How does a protein grip a surface crowded with arginine and lysine? Carboxylates can pair with those positive charges, but every pairing competes with water and depends on reach and angle. That is the problem posed by our target, an RNA-binding protein from Alphaproteobacteria, or possibly one domain of it.

Target sequence: MRLDNWLTRARFCKTRQQAHKIITGPGFRLNGRKIDKVHARVAEGDVLVMFHLGALAEIHVTTLPLRRGNADEARSCYIRKAV

Starting binder, a 94-residue minibinder: SREERELDRLYKEADSFMARLEDMVENASPSDAEAVKGRLASLFADFLRRLRAEAISRGVSERSIRELINDERASYADLIEDIEEKIAEARASQ

Predicted structure:
């Protein structure tokens, strides 16, 4: 699944354009690596590091949603751990 | 690889196009939202035709073309949900 689509469906942002700003932002990592492609893919078990709720957090991907769901469905797609 | 470079170009082109559709949805007034939805459908169908043709001409594999198209369809489906929410909100406020 594209990482930018996952970010919108998990409700970290509203749009794919906003997802690109997150992905290219300082401190963002996918499995410990800085992203250099706009079409990076994400899989179950991947770990993101990003700013979330005012702090850097590890976002552990648990589900790849087939559609945009409600807030509860979005929260079920990952486990958040403070850095 | 050469195919990775061609895919990068195609995805960047698709990102630019989809950003314009996102802007159309964001900028749509409640009264315009149904007309905007119709324009999105026409623009997206035309874009997919051109994107597929370009990918074929660049020698991208059929599997990679399917992946590219499915990724854009998934994003388009989310945009349609967003414009439909605007339509529903407009109707509720009238």
């Amino acid at each position: 699944m594209r990482l930018d689509n996952w970010l919108t469906r998990a409700r970290f942002c509203k749009t794919r354009q906003q997802a690109h700003k997150i992905i290219t932002g300082p401190g963002f990592r996918l499995n410990g690596r800085k992203i250099d492609k706009v079409h990076a893919r994400v899989a179950e078990g991947d770990v993101l590091v990003m700013f979330h709720l005012g702090a850097l957090a590890e976002i552990h991907v648990t589900t790849l949603p087939l559609r945009r769901g409600n807030a509860d469905e979005a929260r079920s797609c990952y486990i958040r751990k403070a850095v | 690889s050469r195919e990775e470079r061609e895919l990068d170009r195609l995805y960047k082109e698709a990102d630019s196009f989809m950003a314009r559709l996102e802007d159309m949805v964001e900028n749509a007034s409640p009264s315009d939202a149904e007309a905007v939805k119709g324009r999105l459908a026409s623009l997206f169908a035309d874009f997919l035709r051109r994107l597929r043709a370009e990918a074929i001409s660049r020698g991208v594999s059929e599997r990679s073309i399917r992946e590219l198209i499915n990724d854009e369809r998934a994003s388009y489906a989310d945009l349609i949900e967003d414009i439909e929410e605007k339509i529903a909100e407009a109707r509720a406020s009238q």

The binder meets the site with its first and third helices. Each candidate is made from, and compared with, the best design so far, which we call the template. Every structure and every change in binding here is a prediction, not a measurement.

Problem: If Y11F/E22K were made in the first helix, would binding suffer?

Solution: Yes, predicted binding would suffer. Binder Tyr11 rests against target Arg2 and His39, and phenylalanine keeps only His39. Binder Glu22 hydrogen-bonds to the backbone of target Arg16 and Gln17 and to the Gln17 side chain, whereas lysine just leans on target Thr15. Lysine cannot accept those bonds, a plausible cause, though the mutations are not tested separately.

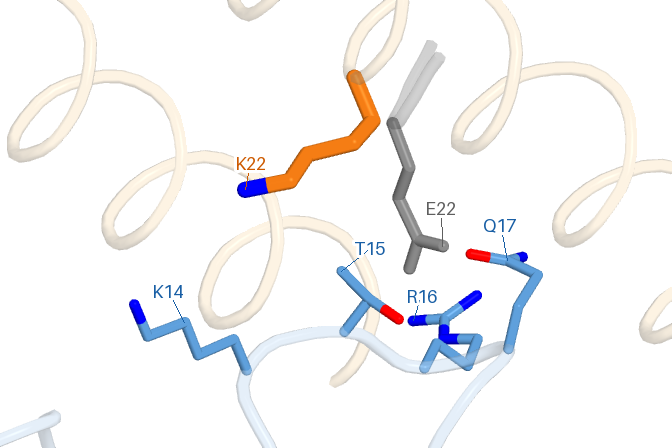
E22K near target Thr15, Arg16 and Gln17, with the old side chain gray, the new one orange and target residues blue. The close-ups each come from a single predicted structure, whose polar contacts are dashed; the text counts only contacts that most of the models share.

Problem: Determine whether S75N, in the third helix, retains, exceeds or falls short of the template's binding.

Solution: It is predicted to fall short. Like serine, binder Asn75 hydrogen-bonds to target Asn5 and Arg16. Farther off, however, binder Glu22 gives up its bonds to the target backbone and forms a salt bridge with Arg16. Perhaps the larger side chain disturbs the fit around that arginine.

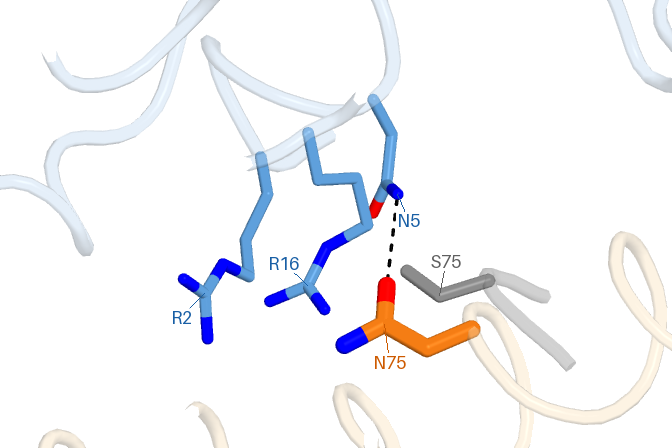
S75N with target Arg2, Asn5 and Arg16.

Problem: Evaluate the effect of K12E on affinity.

Solution: There is no discernible effect on computed affinity, and the template stays. Neither lysine nor glutamate at this first-helix position makes a lasting contact. Extra negative charge apparently earns little without a partner.

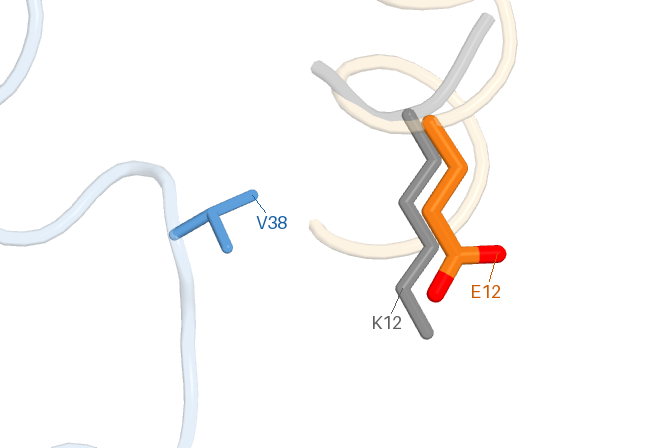
K12E with target Val38.

Problem: Does binding get worse or better with E22G?

Solution: Worse, by prediction. Glycine makes none of binder Glu22's contacts with target Arg16 and Gln17, and neighbouring binder Ala19 and Asp23 also lose their hydrogen bonds to Gln17. Glutamate may help seat this whole stretch, and glycine tends to loosen a helix besides.

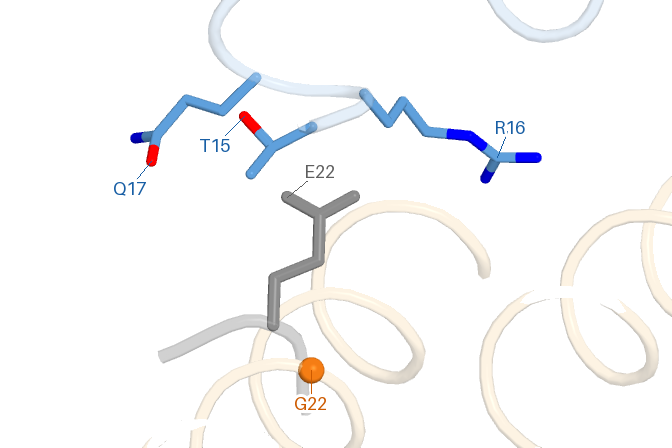
E22G with target Thr15, Arg16 and Gln17.

Problem: Is E85D an upgrade over the template?

Solution: No, it is a sideways move in predicted binding, and is not kept. In this template, binder Glu85 on the third helix has no stable hold on the target, and the shorter aspartate finds none either.

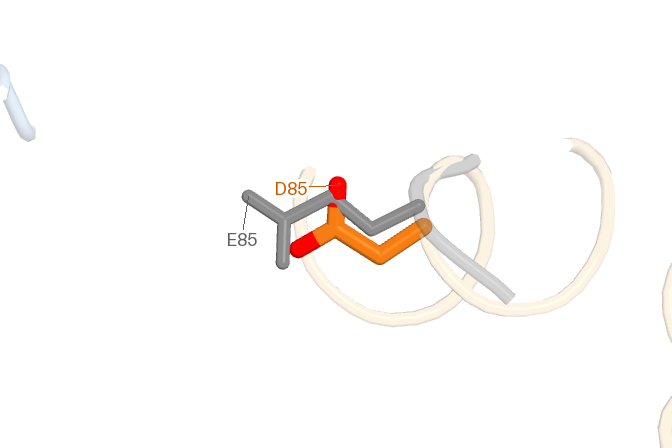
E85D, with no target residue near enough to draw.

Problem: If S75N and E85D were combined, would binding suffer?

Solution: Yes, it is expected to. The candidate cannot be placed reliably on the target, so we cannot say what replaces binder Ser75's bonds to target Asn5 and Arg16. The single mutations point to S75N as the likely cause.

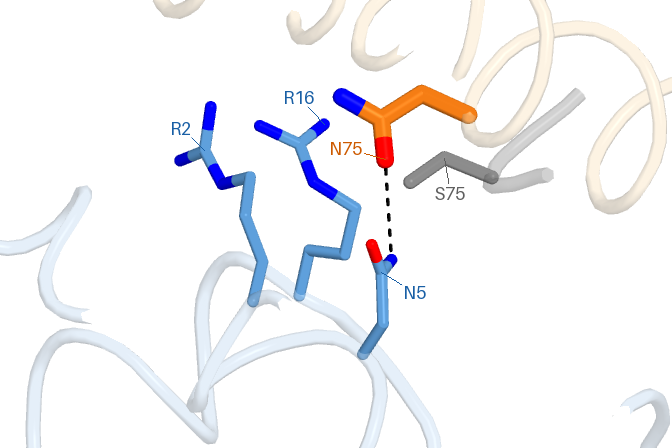
S75N with target Arg2, Asn5 and Arg16.

Problem: Does D78E retain, exceed or fall short of the template's binding?

Solution: It falls far short in the prediction. Binder Asp78, on the third helix, forms a salt bridge with target Arg9; with glutamate, no trustworthy binding arrangement emerges. The charge is unchanged, so the extra methylene is the suspect: this spot may have little room for a longer side chain.

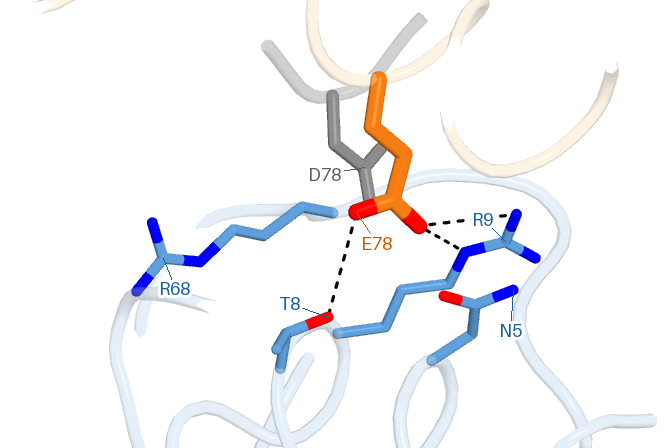
D78E with target Asn5, Thr8, Arg9 and Arg68.

Problem: Evaluate the effect of E22Y on affinity.

Solution: Predicted affinity decreases. The candidate's position is too uncertain to read new contacts. A bulky phenol is presumably a poor substitute for the carboxylate that accepts hydrogen bonds from target Arg16 and Gln17.

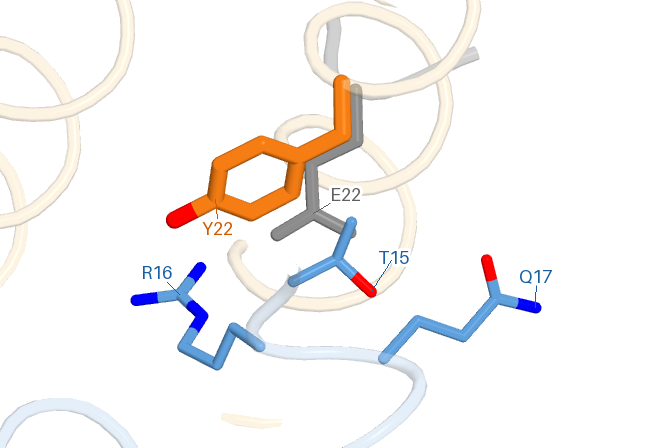
E22Y with target Thr15, Arg16 and Gln17.

Problem: And D71K: worse or better?

Solution: Much worse, according to the modelling. Binder Asp71, on the third helix, lies against target Arg2 and pairs with target Arg41. The lysine candidate has no dependable placement, but setting a positive charge beside these arginines would be expected to turn attraction into repulsion.

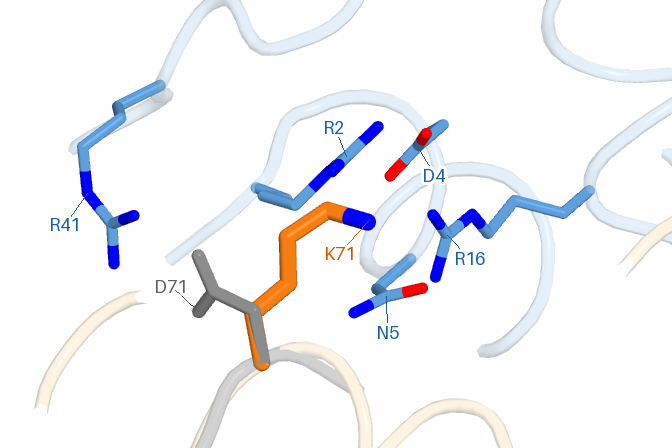
D71K, laid onto the template's pose, with target Arg2, Asp4, Asn5, Arg16 and Arg41.

Problem: Is D15E an upgrade?

Solution: No, it is a predicted downgrade. From the first helix, binder Asp15 forms salt bridges with target Arg2 and Arg16. Glutamate leaves them, hydrogen-bonding to target His20 and touching Val38 instead. Binder Asp71 picks up a bridge to Arg2, seemingly not enough to compensate. The longer side chain appears to carry its charge away from the arginines.

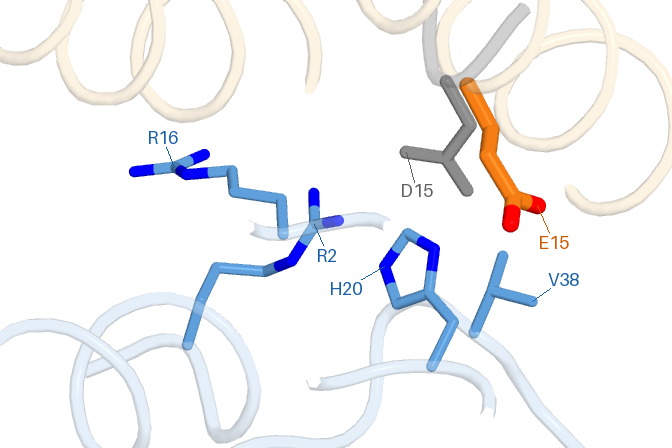
D15E with target Arg2, Arg16, His20 and Val38.

Problem: If E22S/D71E were made, would binding suffer?

Solution: No, predicted binding would hold steady, so the template remains. Binder Ser22 only grazes target Thr15, giving up the bonds to Arg16 and Gln17. Binder Glu71 keeps aspartate's contacts with target Arg2 and Arg41 and adds a hydrogen bond to target Asn5. A gain may offset a loss, or serine may simply be tolerated; the pair cannot tell us which.

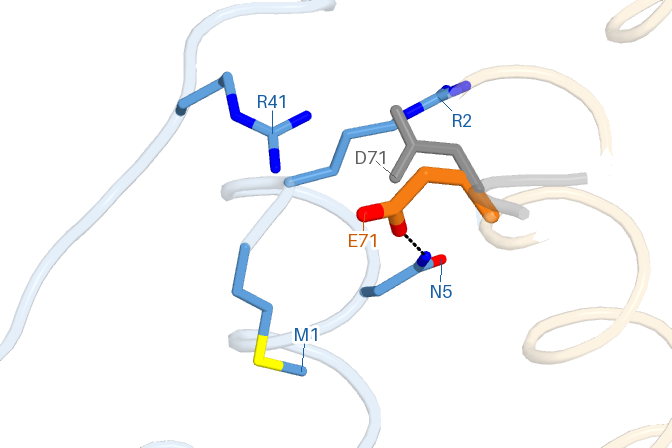
D71E with target Met1, Arg2, Asn5 and Arg41.

Problem: Determine whether D78V/D82N retains, exceeds or falls short of the template's binding.

Solution: It exceeds it in the prediction and becomes the new template. Binder position 78 trades its salt bridge with target Arg9 for valine packing against target Thr8 and Arg68. One helical turn along, binder position 82 trades its bridge with Arg68 for a hydrogen bond to the backbone of target Lys14. Binder Glu81 now pairs with Arg68, while binder Ser75 loses its bond to target Asn5. Compact, neutral side chains may let the third helix settle more snugly, though neither mutation can claim the credit alone.

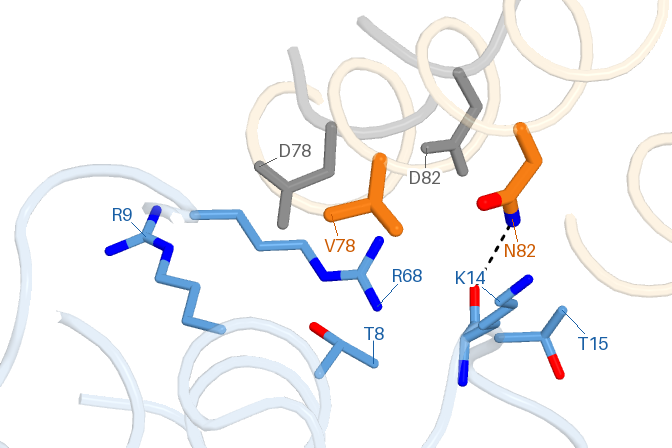
D78V/D82N with target Thr8, Arg9, Lys14, Thr15 and Arg68.

Problem: Evaluate the effect of M18L/S75N on the affinity of this new template.

Solution: Computed affinity decreases sharply. Binder Met18, on the first helix, only brushes target Arg16, as Ser75 now does, and the candidate yields no credible complex. Changing both may crowd that arginine, but leucine's share is unknown.

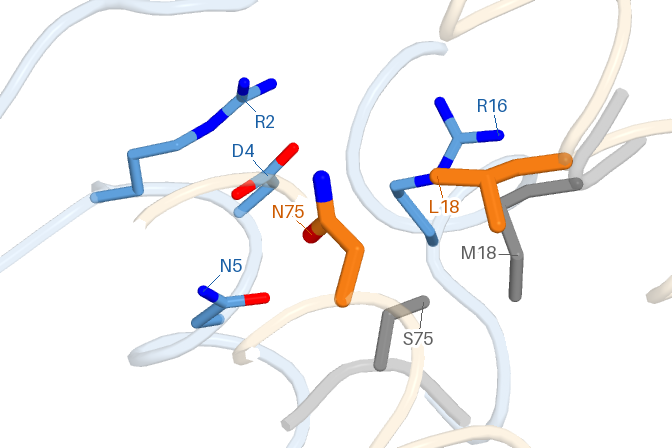
M18L/S75N with target Arg2, Asp4, Asn5 and Arg16.

Problem: Does binding get worse or better with E26M?

Solution: The prediction says worse. Binder Glu26, on the first helix, has no persistent contact, and methionine gains one with target Thr15. Yet binder Val78 comes away from target Thr8 and Arg68, and binder Asp15 from target His20. A new contact at the edge may shift the binder at the expense of others.

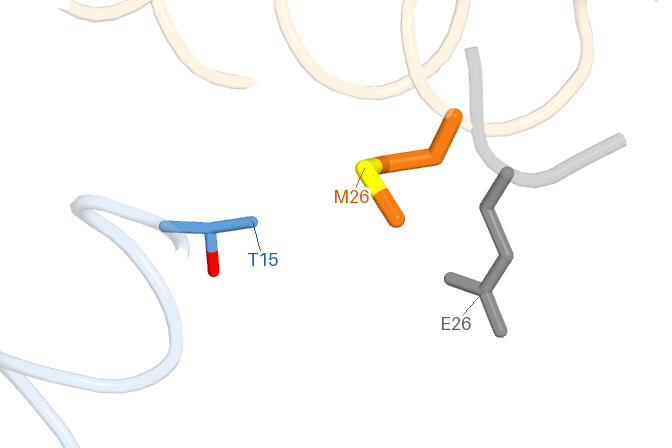
E26M with target Thr15.

Problem: Is E67R, in the third helix, an upgrade?

Solution: Yes, it is a predicted upgrade, and the template now carries it along with D78V/D82N. Binder Glu67 scarcely reaches target Arg41, while arginine packs against it despite their like charges. Elsewhere, binder Asp15 leaves target Arg2 and Asp4 and hydrogen-bonds to target His39, binder Asn82 bonds to target Arg68, and binder Asp8 loses its bridge to target Lys37. Arginines can stack their flat guanidinium groups, which might help, but the contacts do not clearly explain the gain.

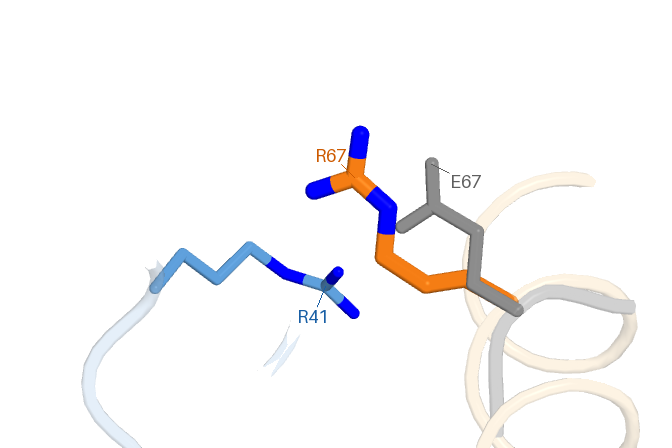
E67R with target Arg41.

Problem: If S75N/E81W were made, would binding suffer?

Solution: Yes, and badly, the modelling suggests. In the template, binder Ser75 lightly touches target Asn5 and Arg16, and binder Glu81 lies along target Arg68. The candidate's placement is unreliable. Tryptophan may be too bulky, but S75N has already been costly by itself, so we cannot single out the ring.

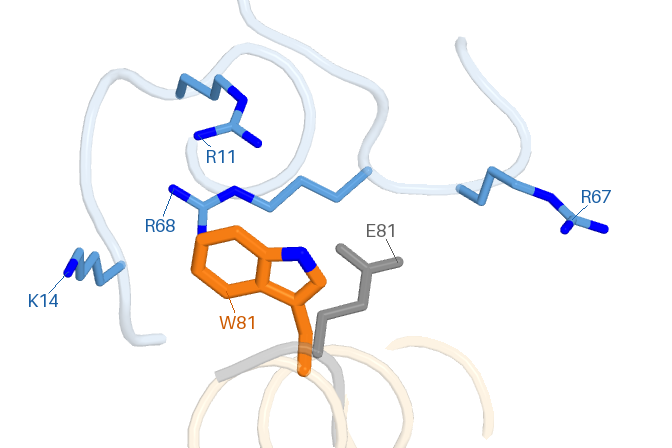
E81W with target Arg11, Lys14, Arg67 and Arg68.

Problem: Does S75N alone retain, exceed or fall short of the present template's binding?

Solution: Its predicted binding falls far short. Binder Asn75 presses on target Arg16 without hydrogen-bonding, while binder Asp23 loses its bond to target Gln17 and binder Glu85 its bridge to target Arg68. Serine's value may lie in its small size, which lets both helices sit close.

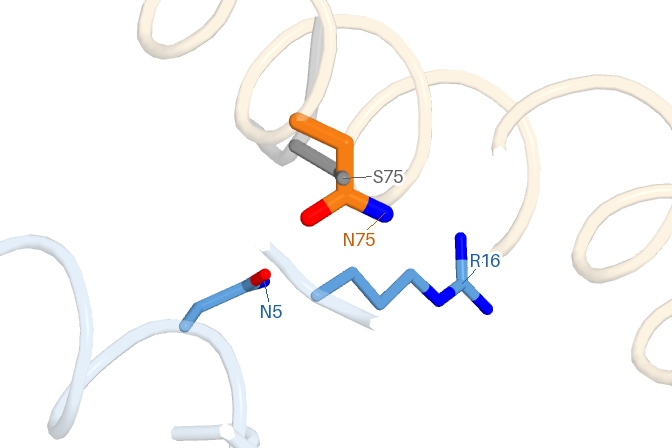
S75N with target Asn5 and Arg16.

Problem: Evaluate the effect of E81N/E85R on affinity.

Solution: Predicted affinity drops steeply. In this template, binder Glu81 packs against target Arg68, and binder Glu85, once idle, forms salt bridges with target Lys14 and Arg68. No convincing complex is found for the candidate. Removing these acids and adding a positive charge probably repels that basic patch, though the individual effects are unresolved.

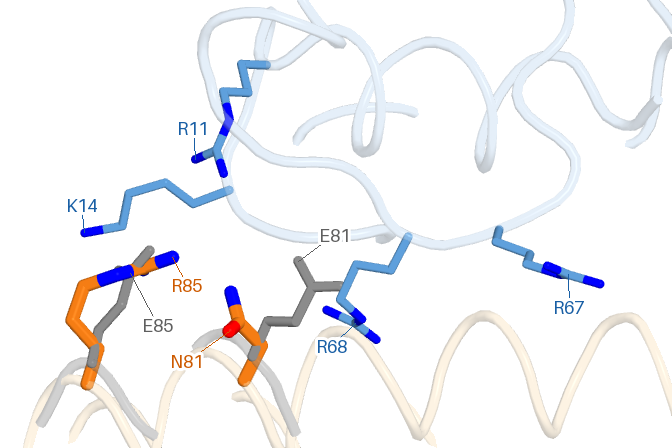
E81N/E85R with target Arg11, Lys14, Arg67 and Arg68.

The best design overall carries E67R/D78V/D82N. It is predicted to bind far better than the starting design, with a confidently modelled interface.

Final sequence: SREERELDRLYKEADSFMARLEDMVENASPSDAEAVKGRLASLFADFLRRLRAEAISRGVSERSIRRLINDERASYAVLIENIEEKIAEARASQ

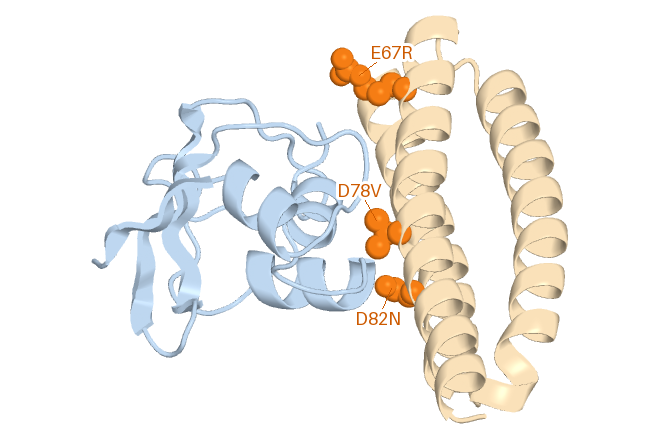
The whole final complex, with the target pale blue, the binder pale orange and the side chains that differ from the start as orange spheres.

So what does this target want? The predictions favor acids placed where they reach a partner. On the binder's first helix, that means a short Asp15 at target Arg16 and His39, and Glu22 at the target's Arg16–Gln17 backbone, supported by binder Tyr11 on His39 and binder Ala19 and Asp23 on Gln17. On the third helix, it means an acid at 71 for target Arg41, Glu72 for target Arg16, and Glu81 and Glu85 facing the target's Lys14–Arg68 patch.

Among those acids, the predictions favor a small serine at binder position 75, compact Val78 together with neutral Asn82, and, less explicably, Arg67 against target Arg41. They disfavor asparagine at 75, lengthening aspartate to glutamate at 15 or 78, glycine or tyrosine at 22, methionine at 26, lysine at 71, and replacing the acids at 81 and 85 with asparagine and arginine. On this positive surface, the length and placement of a side chain appear to matter as much as its charge.